# Fitting a nanobody to a helical DUF2508 surface

A phenylalanine stands out from one helix of our target, a DUF2508 domain-containing protein from Eubacteriaceae, and the starting nanobody gathers side chains from CDR1 and CDR2 around it. Structures and binding outcomes here are all predictions, with no experimental affinity data behind them.

Target: MKMTEYIQESNGIENRKKQWKEVLKTISKKTAEQLERERIRQEEKDFVQLINQAKEDWKNAQIYFEEVTDPDLIELAIYQMEAAKVFYMYLLKEAKRKGISA

Starting nanobody: QVQLVESGGGSVQPGESLRLSCQASGRLSDFLAVAWYRQAPGKQRELVARITSKGRTDYGDSAWGRFTISRDNTRNTVYLQMTSLNVEDTAVYYCNGLLDIDSVPDPAFSYWGRGTQVTVSS

Backbone model:
């Protein structure tokens, strides 16, 4: 094999490697963008589930208030409902600020 | 915005009766409970009576079986019937509503009326 043919073939391989590196960068960028979109979707799903749990906690506090018979516990039941409602309303405000539909 | 408006206050002599009204601007079914509180000068506000949307009633110590809370869904009104009034019942009486979670989306947890004065004096 002549030295000039080896150098010329080596330059062709380097150009193909450079092209393949650009293709791999593009694929990696598209994959990273897909993973980022999936991460954002999962964060939104987790936040919606937090909202749904907070609403259920408020409903459960309301059920407790409706069933409590001990007069010394009625005020506690009211405070528990208020706390649960405030947290639920906070999460709804955060969803609106984040653009999450809940 | 939901509003609660008290009426029926006034001046009476000891032993007489009054009926207070609390009218909701919306539906009474939007409230889990409606309550009457009172505050005399220099005293903390205290519960007088509460009625839930299901009709359960609770009375504060100040009522001593003299007061009766009731509701009329067709008039969107909660009543406090007060009998055997004495000077110690002199106070501003406030209506309070607790929002049912399944009701209209209003951010406030509870709603207060402006109050109605009850004065018992000879």
């Amino acid at each position: 094999m002549k030295m000039t043919e080896y150098i010329q073939e080596s330059n062709g391989i380097e150009n193909r490697k450079k092209q393949w590196k650009e293709v791999l960068k593009t694929i990696s960028k598209k994959t990273a963008e897909q993973l980022e979109r999936e991460r954002i979707r999962q964060e939104e799903k987790d936040f919606v589930q937090l909202i749904n749990q907070a609403k259920e906690d408020w409903k459960n506090a309301q059920i407790y208030f409706e069933e409590v018979t001990d007069p010394d516990l009625i005020e506690l039941a009211i405070y528990q409902m208020e706390a649960a409602k405030v947290f639920y309303m906070y999460l709804l405000k955060e969803a609106k600020r984040k653009g999450i539909s809940a | 915005q939901v509003q609660l408006v008290e009426s029926g206050g006034g001046s009476v002599q000891p032993g007489e009766s009054l009926r207070l009204s609390c009218q909701a601007s919306g539906r009474l079914s939007d409230f889990l409970a409606v309550a009457w509180y009172r505050q005399a000068p220099g005293k903390q506000r205290e519960l007088v009576a509460r009625i839930t949307s299901k009709g359960r009633t609770d009375y504060g110590d100040s009522a001593w079986g003299r007061f009766t809370i009731s509701r009329d869904n067709t008039r969107n009104t909660v009543y406090l019937q007060m009998t055997s009034l004495n000077v110690e019942d002199t106070a501003v009486y406030y209506c309070n509503g607790l929002l049912d979670i399944d009701s209209v989306p209003d951010p406030a947890f509870s709603y207060w009326g402006r109050g109605t004065q009850v004065t018992v004096s000879s």

Numbering runs sequentially along each chain, without an antibody scheme. That phenylalanine is target F65. Each step edits the parent sequence, meaning the best nanobody so far.

## Step 1: T52->E and L98->F

How do T52->E and L98->F change affinity for the target? They probably lower it, so the parent stays. CDR2's T52 rests against target F65 and CDR3's L98 against target I78, but the variant cannot be placed reliably. A charge beside the ring or extra bulk beside the isoleucine could be responsible.

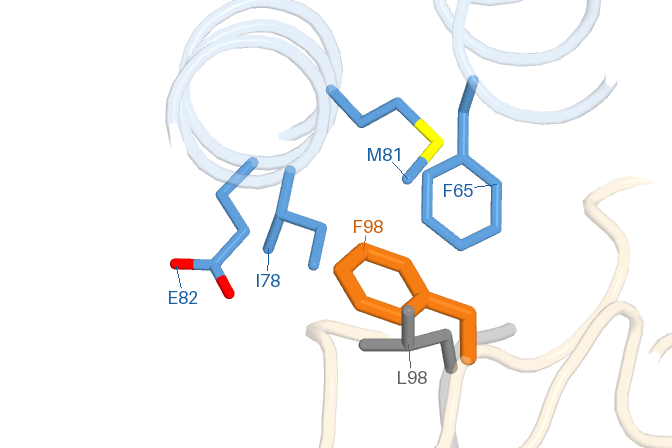
L98->F near target F65, I78, M81 and E82, with the old side chain gray, the new orange and the target blue. Only one of the repeated predictions is pictured each time, with dashes for its possible hydrogen bonds; the text counts only contacts that most of the models share.

## Step 2: T57->I

True or false: with T57->I, the nanobody binds less well than its parent. False; it is predicted to bind better, and the edit is kept. Neither side chain at this CDR2 position holds a steady target contact. Binder K54 newly leans against target E66, so the benefit may be indirect.

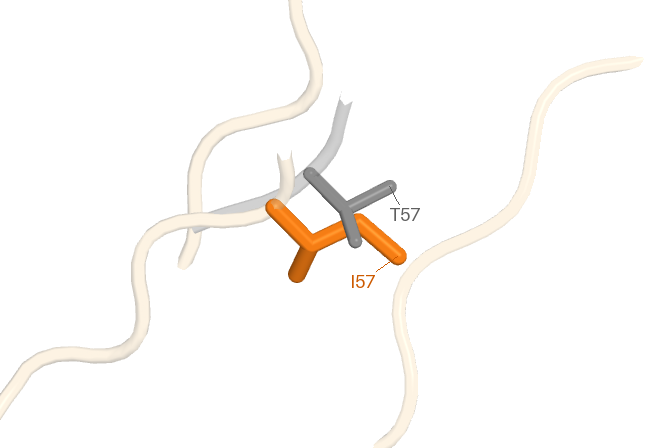
T57->I, with no target residue close enough to draw.

## Step 3: D100->W

Assuming the D100->W variant were built, would it beat the parent? Probably not; it would fall far short. CDR3's D100 hydrogen-bonds to target Q62, despite the like charge of target E66 nearby. Tryptophan leaves the binding position uncertain, suggesting that the small hydrogen-bonding group matters more than relief from repulsion.

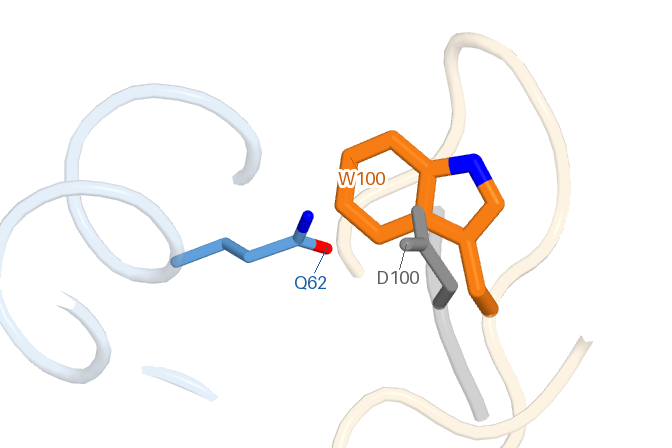
D100->W laid onto the parent's pose beside target Q62.

## Step 4: R50->K

How does R50->K stack up against the parent? Far behind in predicted binding, with no dependable placement. CDR2's R50 lies against target F65. Lysine preserves the charge, so the missing ingredient may be arginine's reach or its flat guanidinium group, which suits aromatic neighbors.

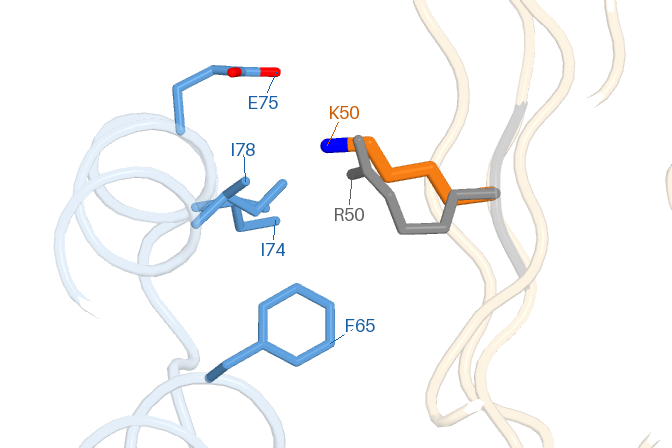
R50->K laid onto the parent's pose near target F65, I74, E75 and I78.

## Step 5: I101->Y and P105->S

What do I101->Y and P105->S do to affinity? They probably raise it, and both are carried forward. In CDR3, tyrosine keeps isoleucine's contacts with target W58, K59 and Q62, including the backbone hydrogen bond to Q62. Position 105 has no steady contact either way, while binder D106 gains a backbone hydrogen bond to target K85. A broad ring may suit the tryptophan and lysine, but neither edit is tested alone.

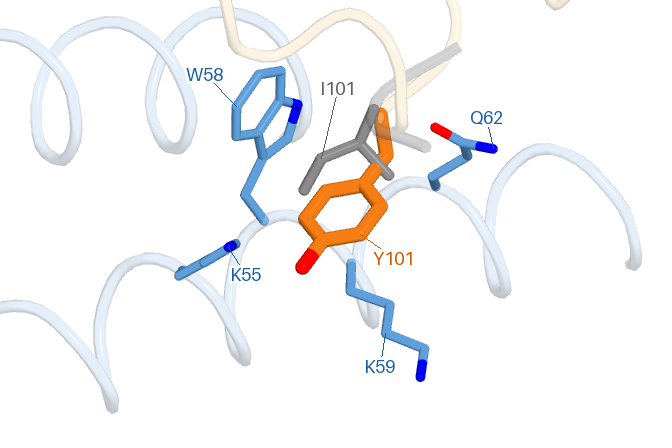
I101->Y beside target K55, W58, K59 and Q62.

## Step 6: P107->D

True or false: P107->D weakens binding. True, by prediction, so proline stays. This CDR3 proline grazes target K85 and M89; aspartate grazes only K85. The opposite charges form no salt bridge, and the loop may miss proline's rigidity.

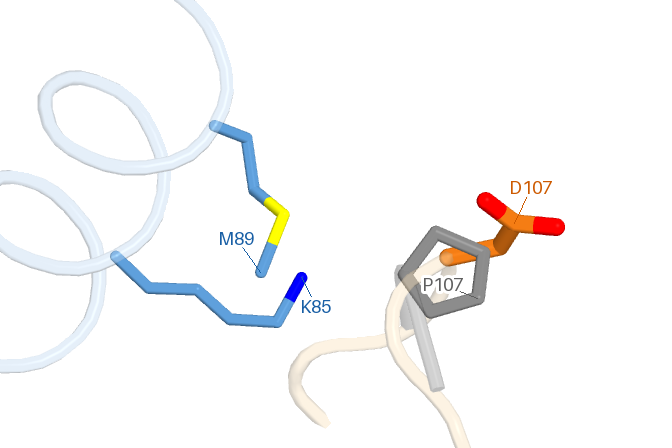
P107->D near target K85 and M89.

## Step 7: P107->A

Would a P107->A nanobody outbind the parent? Probably not; it would fall short. Alanine trades proline's light touch on target K85 and M89 for a backbone hydrogen bond to K85, but binder D106 loses its own. With both alanine and aspartate behind, proline plausibly helps shape this loop.

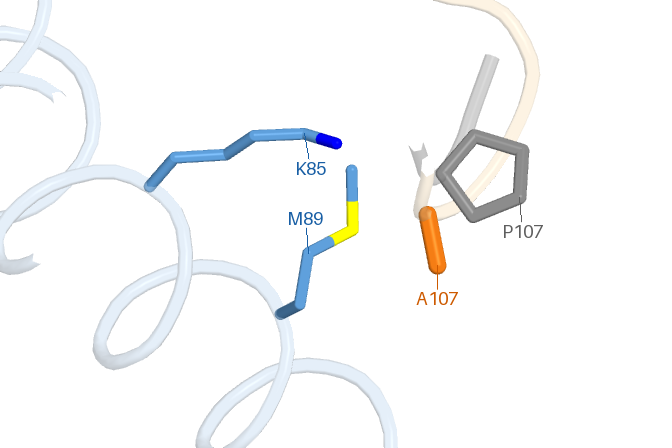
P107->A near target K85 and M89.

## Step 8: L32->H and P107->Q

Where does the variant with L32->H and P107->Q stand? Far behind the parent in modelled binding, with its placement unresolved. CDR1's L32 nestles among target Q62, F65, E66 and M81, where polar histidine may fit poorly. Yet the proline near target K85 and M89 also goes, so the blame cannot be divided.

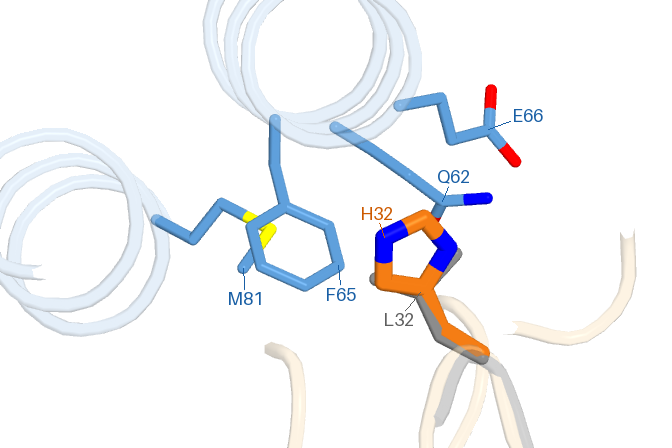
L32->H laid onto the parent's pose among target Q62, F65, E66 and M81.

## Step 9: R56->K and D58->F

How does affinity respond to R56->K and D58->F? It probably drops, and neither CDR2 edit is kept. Arginine hydrogen-bonds to the target backbone at F65 and V68, whereas lysine reaches it at E66. Phenylalanine extends aspartate's contact with target I74 to V68 and T69. Binder Y37 and R50 gain a hydrogen bond and a salt bridge, respectively, to target E75, while binder K54 stops leaning on E66. Added contacts evidently need not mean a better fit.

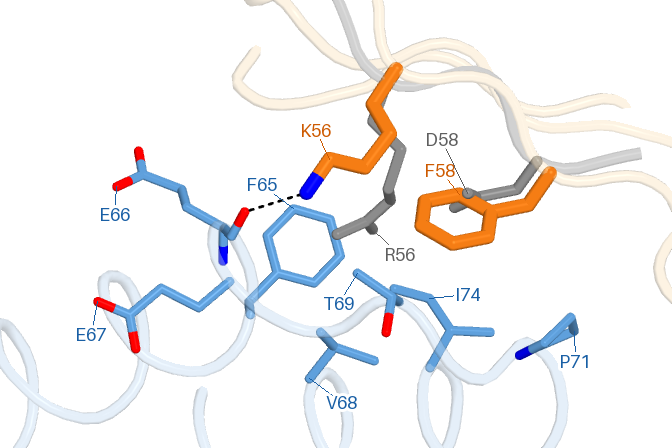
R56->K and D58->F near target F65, E66, V68, T69 and I74.

## Step 10: S53->N

True or false: S53->N costs the nanobody affinity. False; it is expected to bind about as well, and the parent stays. Serine and asparagine both merely brush target E66, so this CDR2 position seems to contribute little.

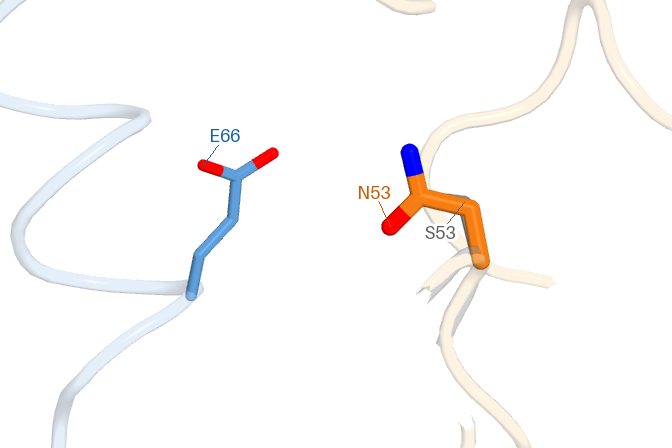
S53->N beside target E66.

## Step 11: A108->L and F109->I

If we built A108->L with F109->I, would it beat the parent? Probably not; it would trail by a wide margin. In CDR3, A108 makes a backbone hydrogen bond to target K85, and F109 covers target I78, M81, E82 and K85. The variant has no trustworthy placement. Crowding at 108 or reshaping at 109 could explain that.

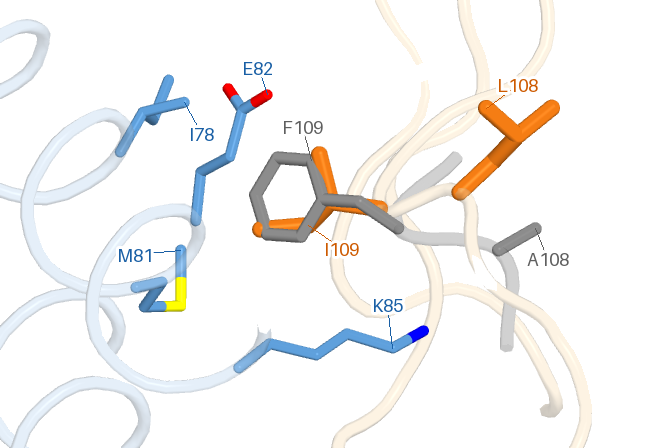
A108->L and F109->I near target I78, M81, E82 and K85.

## Step 12: F109->P

How does F109->P compare with the parent? It is far ahead in predicted binding and becomes the new parent. Proline gives up the ring's contacts along target I78, M81 and E82, touches target M89 and makes a backbone hydrogen bond to K85, as binder D106 loses its bond there. Binder L98 now reaches target M81 and E82, and binder L99 meets target W58. A smaller, stiffer residue apparently lets CDR3 resettle with its leucines against the helices.

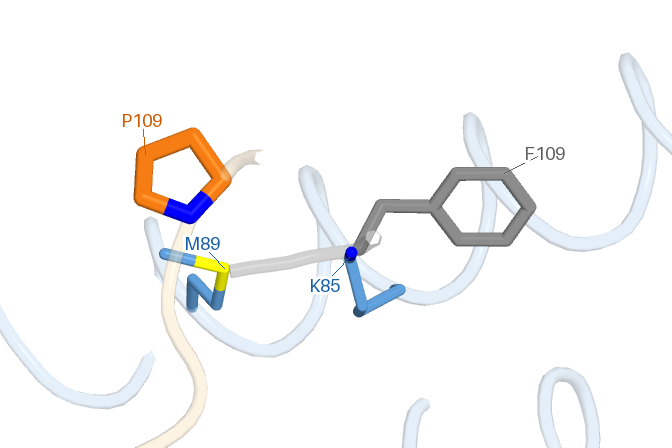
F109->P near target K85 and M89, with the old binder laid onto the new pose.

## Step 13: L32->D

What happens to affinity with L32->D? It probably falls sharply, and no reliable complex emerges. Leucine's place among target Q62, F65, E66 and M81 seems ill suited to aspartate, which would bring a charge against nonpolar F65 and M81 and near acidic E66.

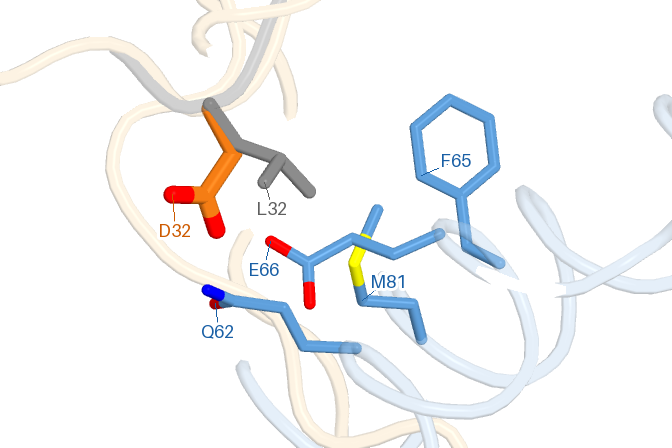
L32->D laid onto the parent's pose among target Q62, F65, E66 and M81.

## Step 14: L98->M and Y111->W

True or false: L98->M with Y111->W binds less well than the parent. True in the prediction, so both CDR3 edits are dropped. Methionine keeps target I78 and M81 but exchanges E82 for F65, and tryptophan loses tyrosine's faint contact with target K85. Binder R56 gains a hydrogen bond to the backbone of target V68, while binder P109 loses its bond to K85. Either edit might unsettle the loop.

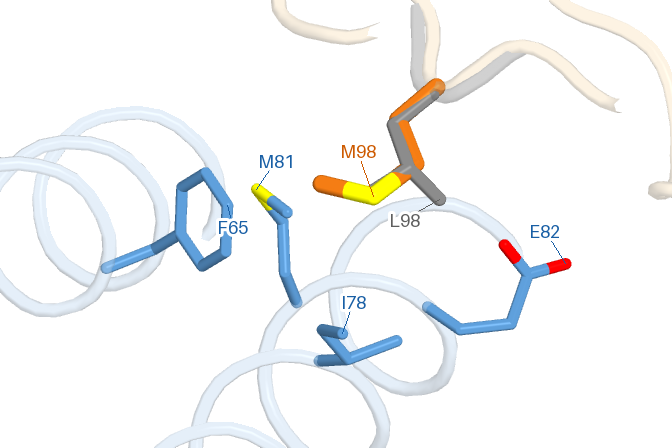
L98->M near target F65, I78, M81 and E82.

## Step 15: L32->A

Would L32->A, once built, improve on the parent? Probably not; it would fall well short, and its placement is uncertain. Alanine adds no charge but can hardly fill leucine's space among target Q62, F65, E66 and M81. Together with the aspartate result, this suggests a need for nonpolar bulk.

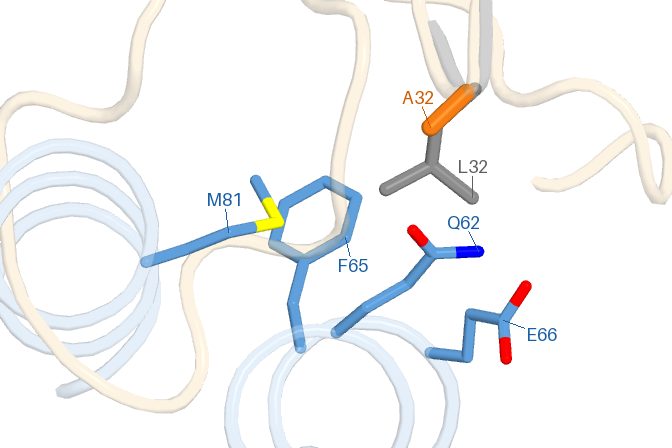
L32->A laid onto the parent's pose among target Q62, F65, E66 and M81.

## Step 16: A33->E and R56->I

How does A33->E with R56->I measure up? Far behind in computed binding, without a convincing placement. CDR1's A33 touches target F65, and CDR2's R56 hydrogen-bonds to that residue's backbone. Glutamate may crowd the ring with a charge, and isoleucine's side chain cannot donate a hydrogen bond; either could matter.

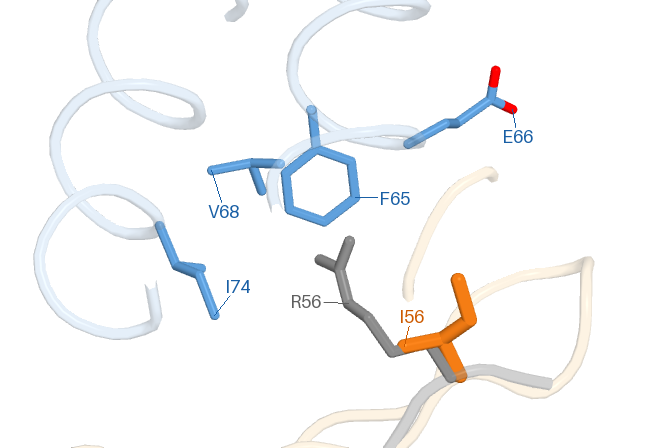
R56->I laid onto the parent's pose near target F65, E66, V68 and I74.

## Step 17: L98->V

How does L98->V affect affinity? It probably lowers it greatly, leaving the binding position in doubt. Leucine spans target I78, M81 and E82, and valine may be too short to do so. The larger phenylalanine and methionine also fall behind, though only in paired edits, so leucine's particular shape may count.

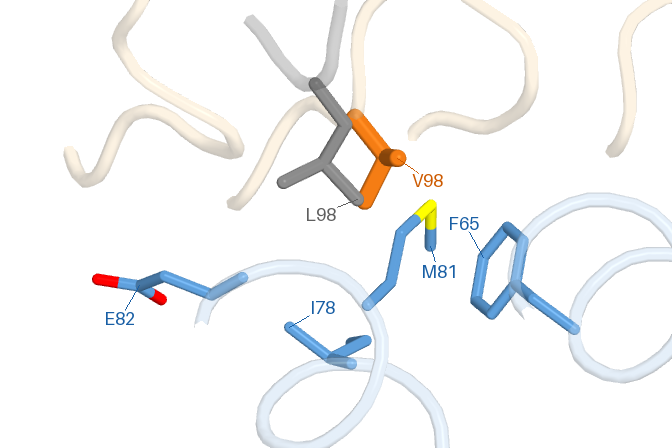
L98->V near target F65, I78, M81 and E82.

## What this target wants

The best design comes from step 12 and carries T57->I, I101->Y, P105->S and F109->P. Its interface is modelled with confidence, and it is predicted to bind far better than the start.

Final nanobody: QVQLVESGGGSVQPGESLRLSCQASGRLSDFLAVAWYRQAPGKQRELVARITSKGRIDYGDSAWGRFTISRDNTRNTVYLQMTSLNVEDTAVYYCNGLLDYDSVSDPAPSYWGRGTQVTVSS

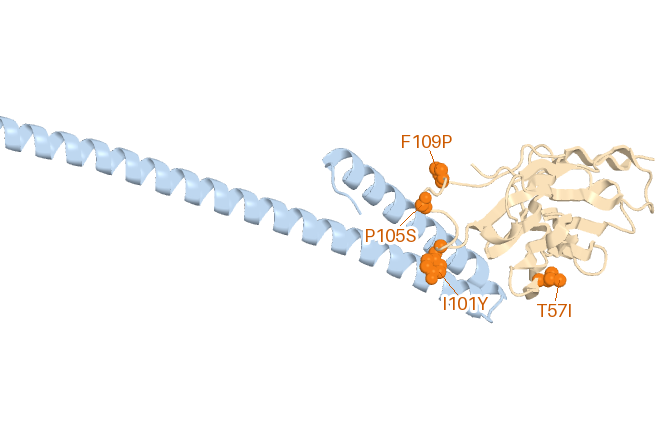
The final complex, target pale blue and binder pale orange, with side chains that differ from the start as orange spheres.

Around target F65, the predictions favor nonpolar bulk at binder L32 and arginine at 50, which also forms a salt bridge with target E75. Small A33 and T52 complete that surround, while binder K54 pairs with target E66 and binder R56 hydrogen-bonds to the target backbone.

In CDR3, they favor leucine at 98 against target I78, M81 and E82, and a small hydrogen-bonding D100 facing target Q62. Binder L99 and Y101 cover target W58. Prolines at 107 and 109 meet target M89, with the backbone of binder 108 and 109 engaging target K85.

The predictions argue against shrinking or charging binder L32, shortening L98, putting lysine at 50 or tryptophan at 100, and replacing P107. Paired edits also caution, less firmly, against acids beside target F65 and against giving up binder R56.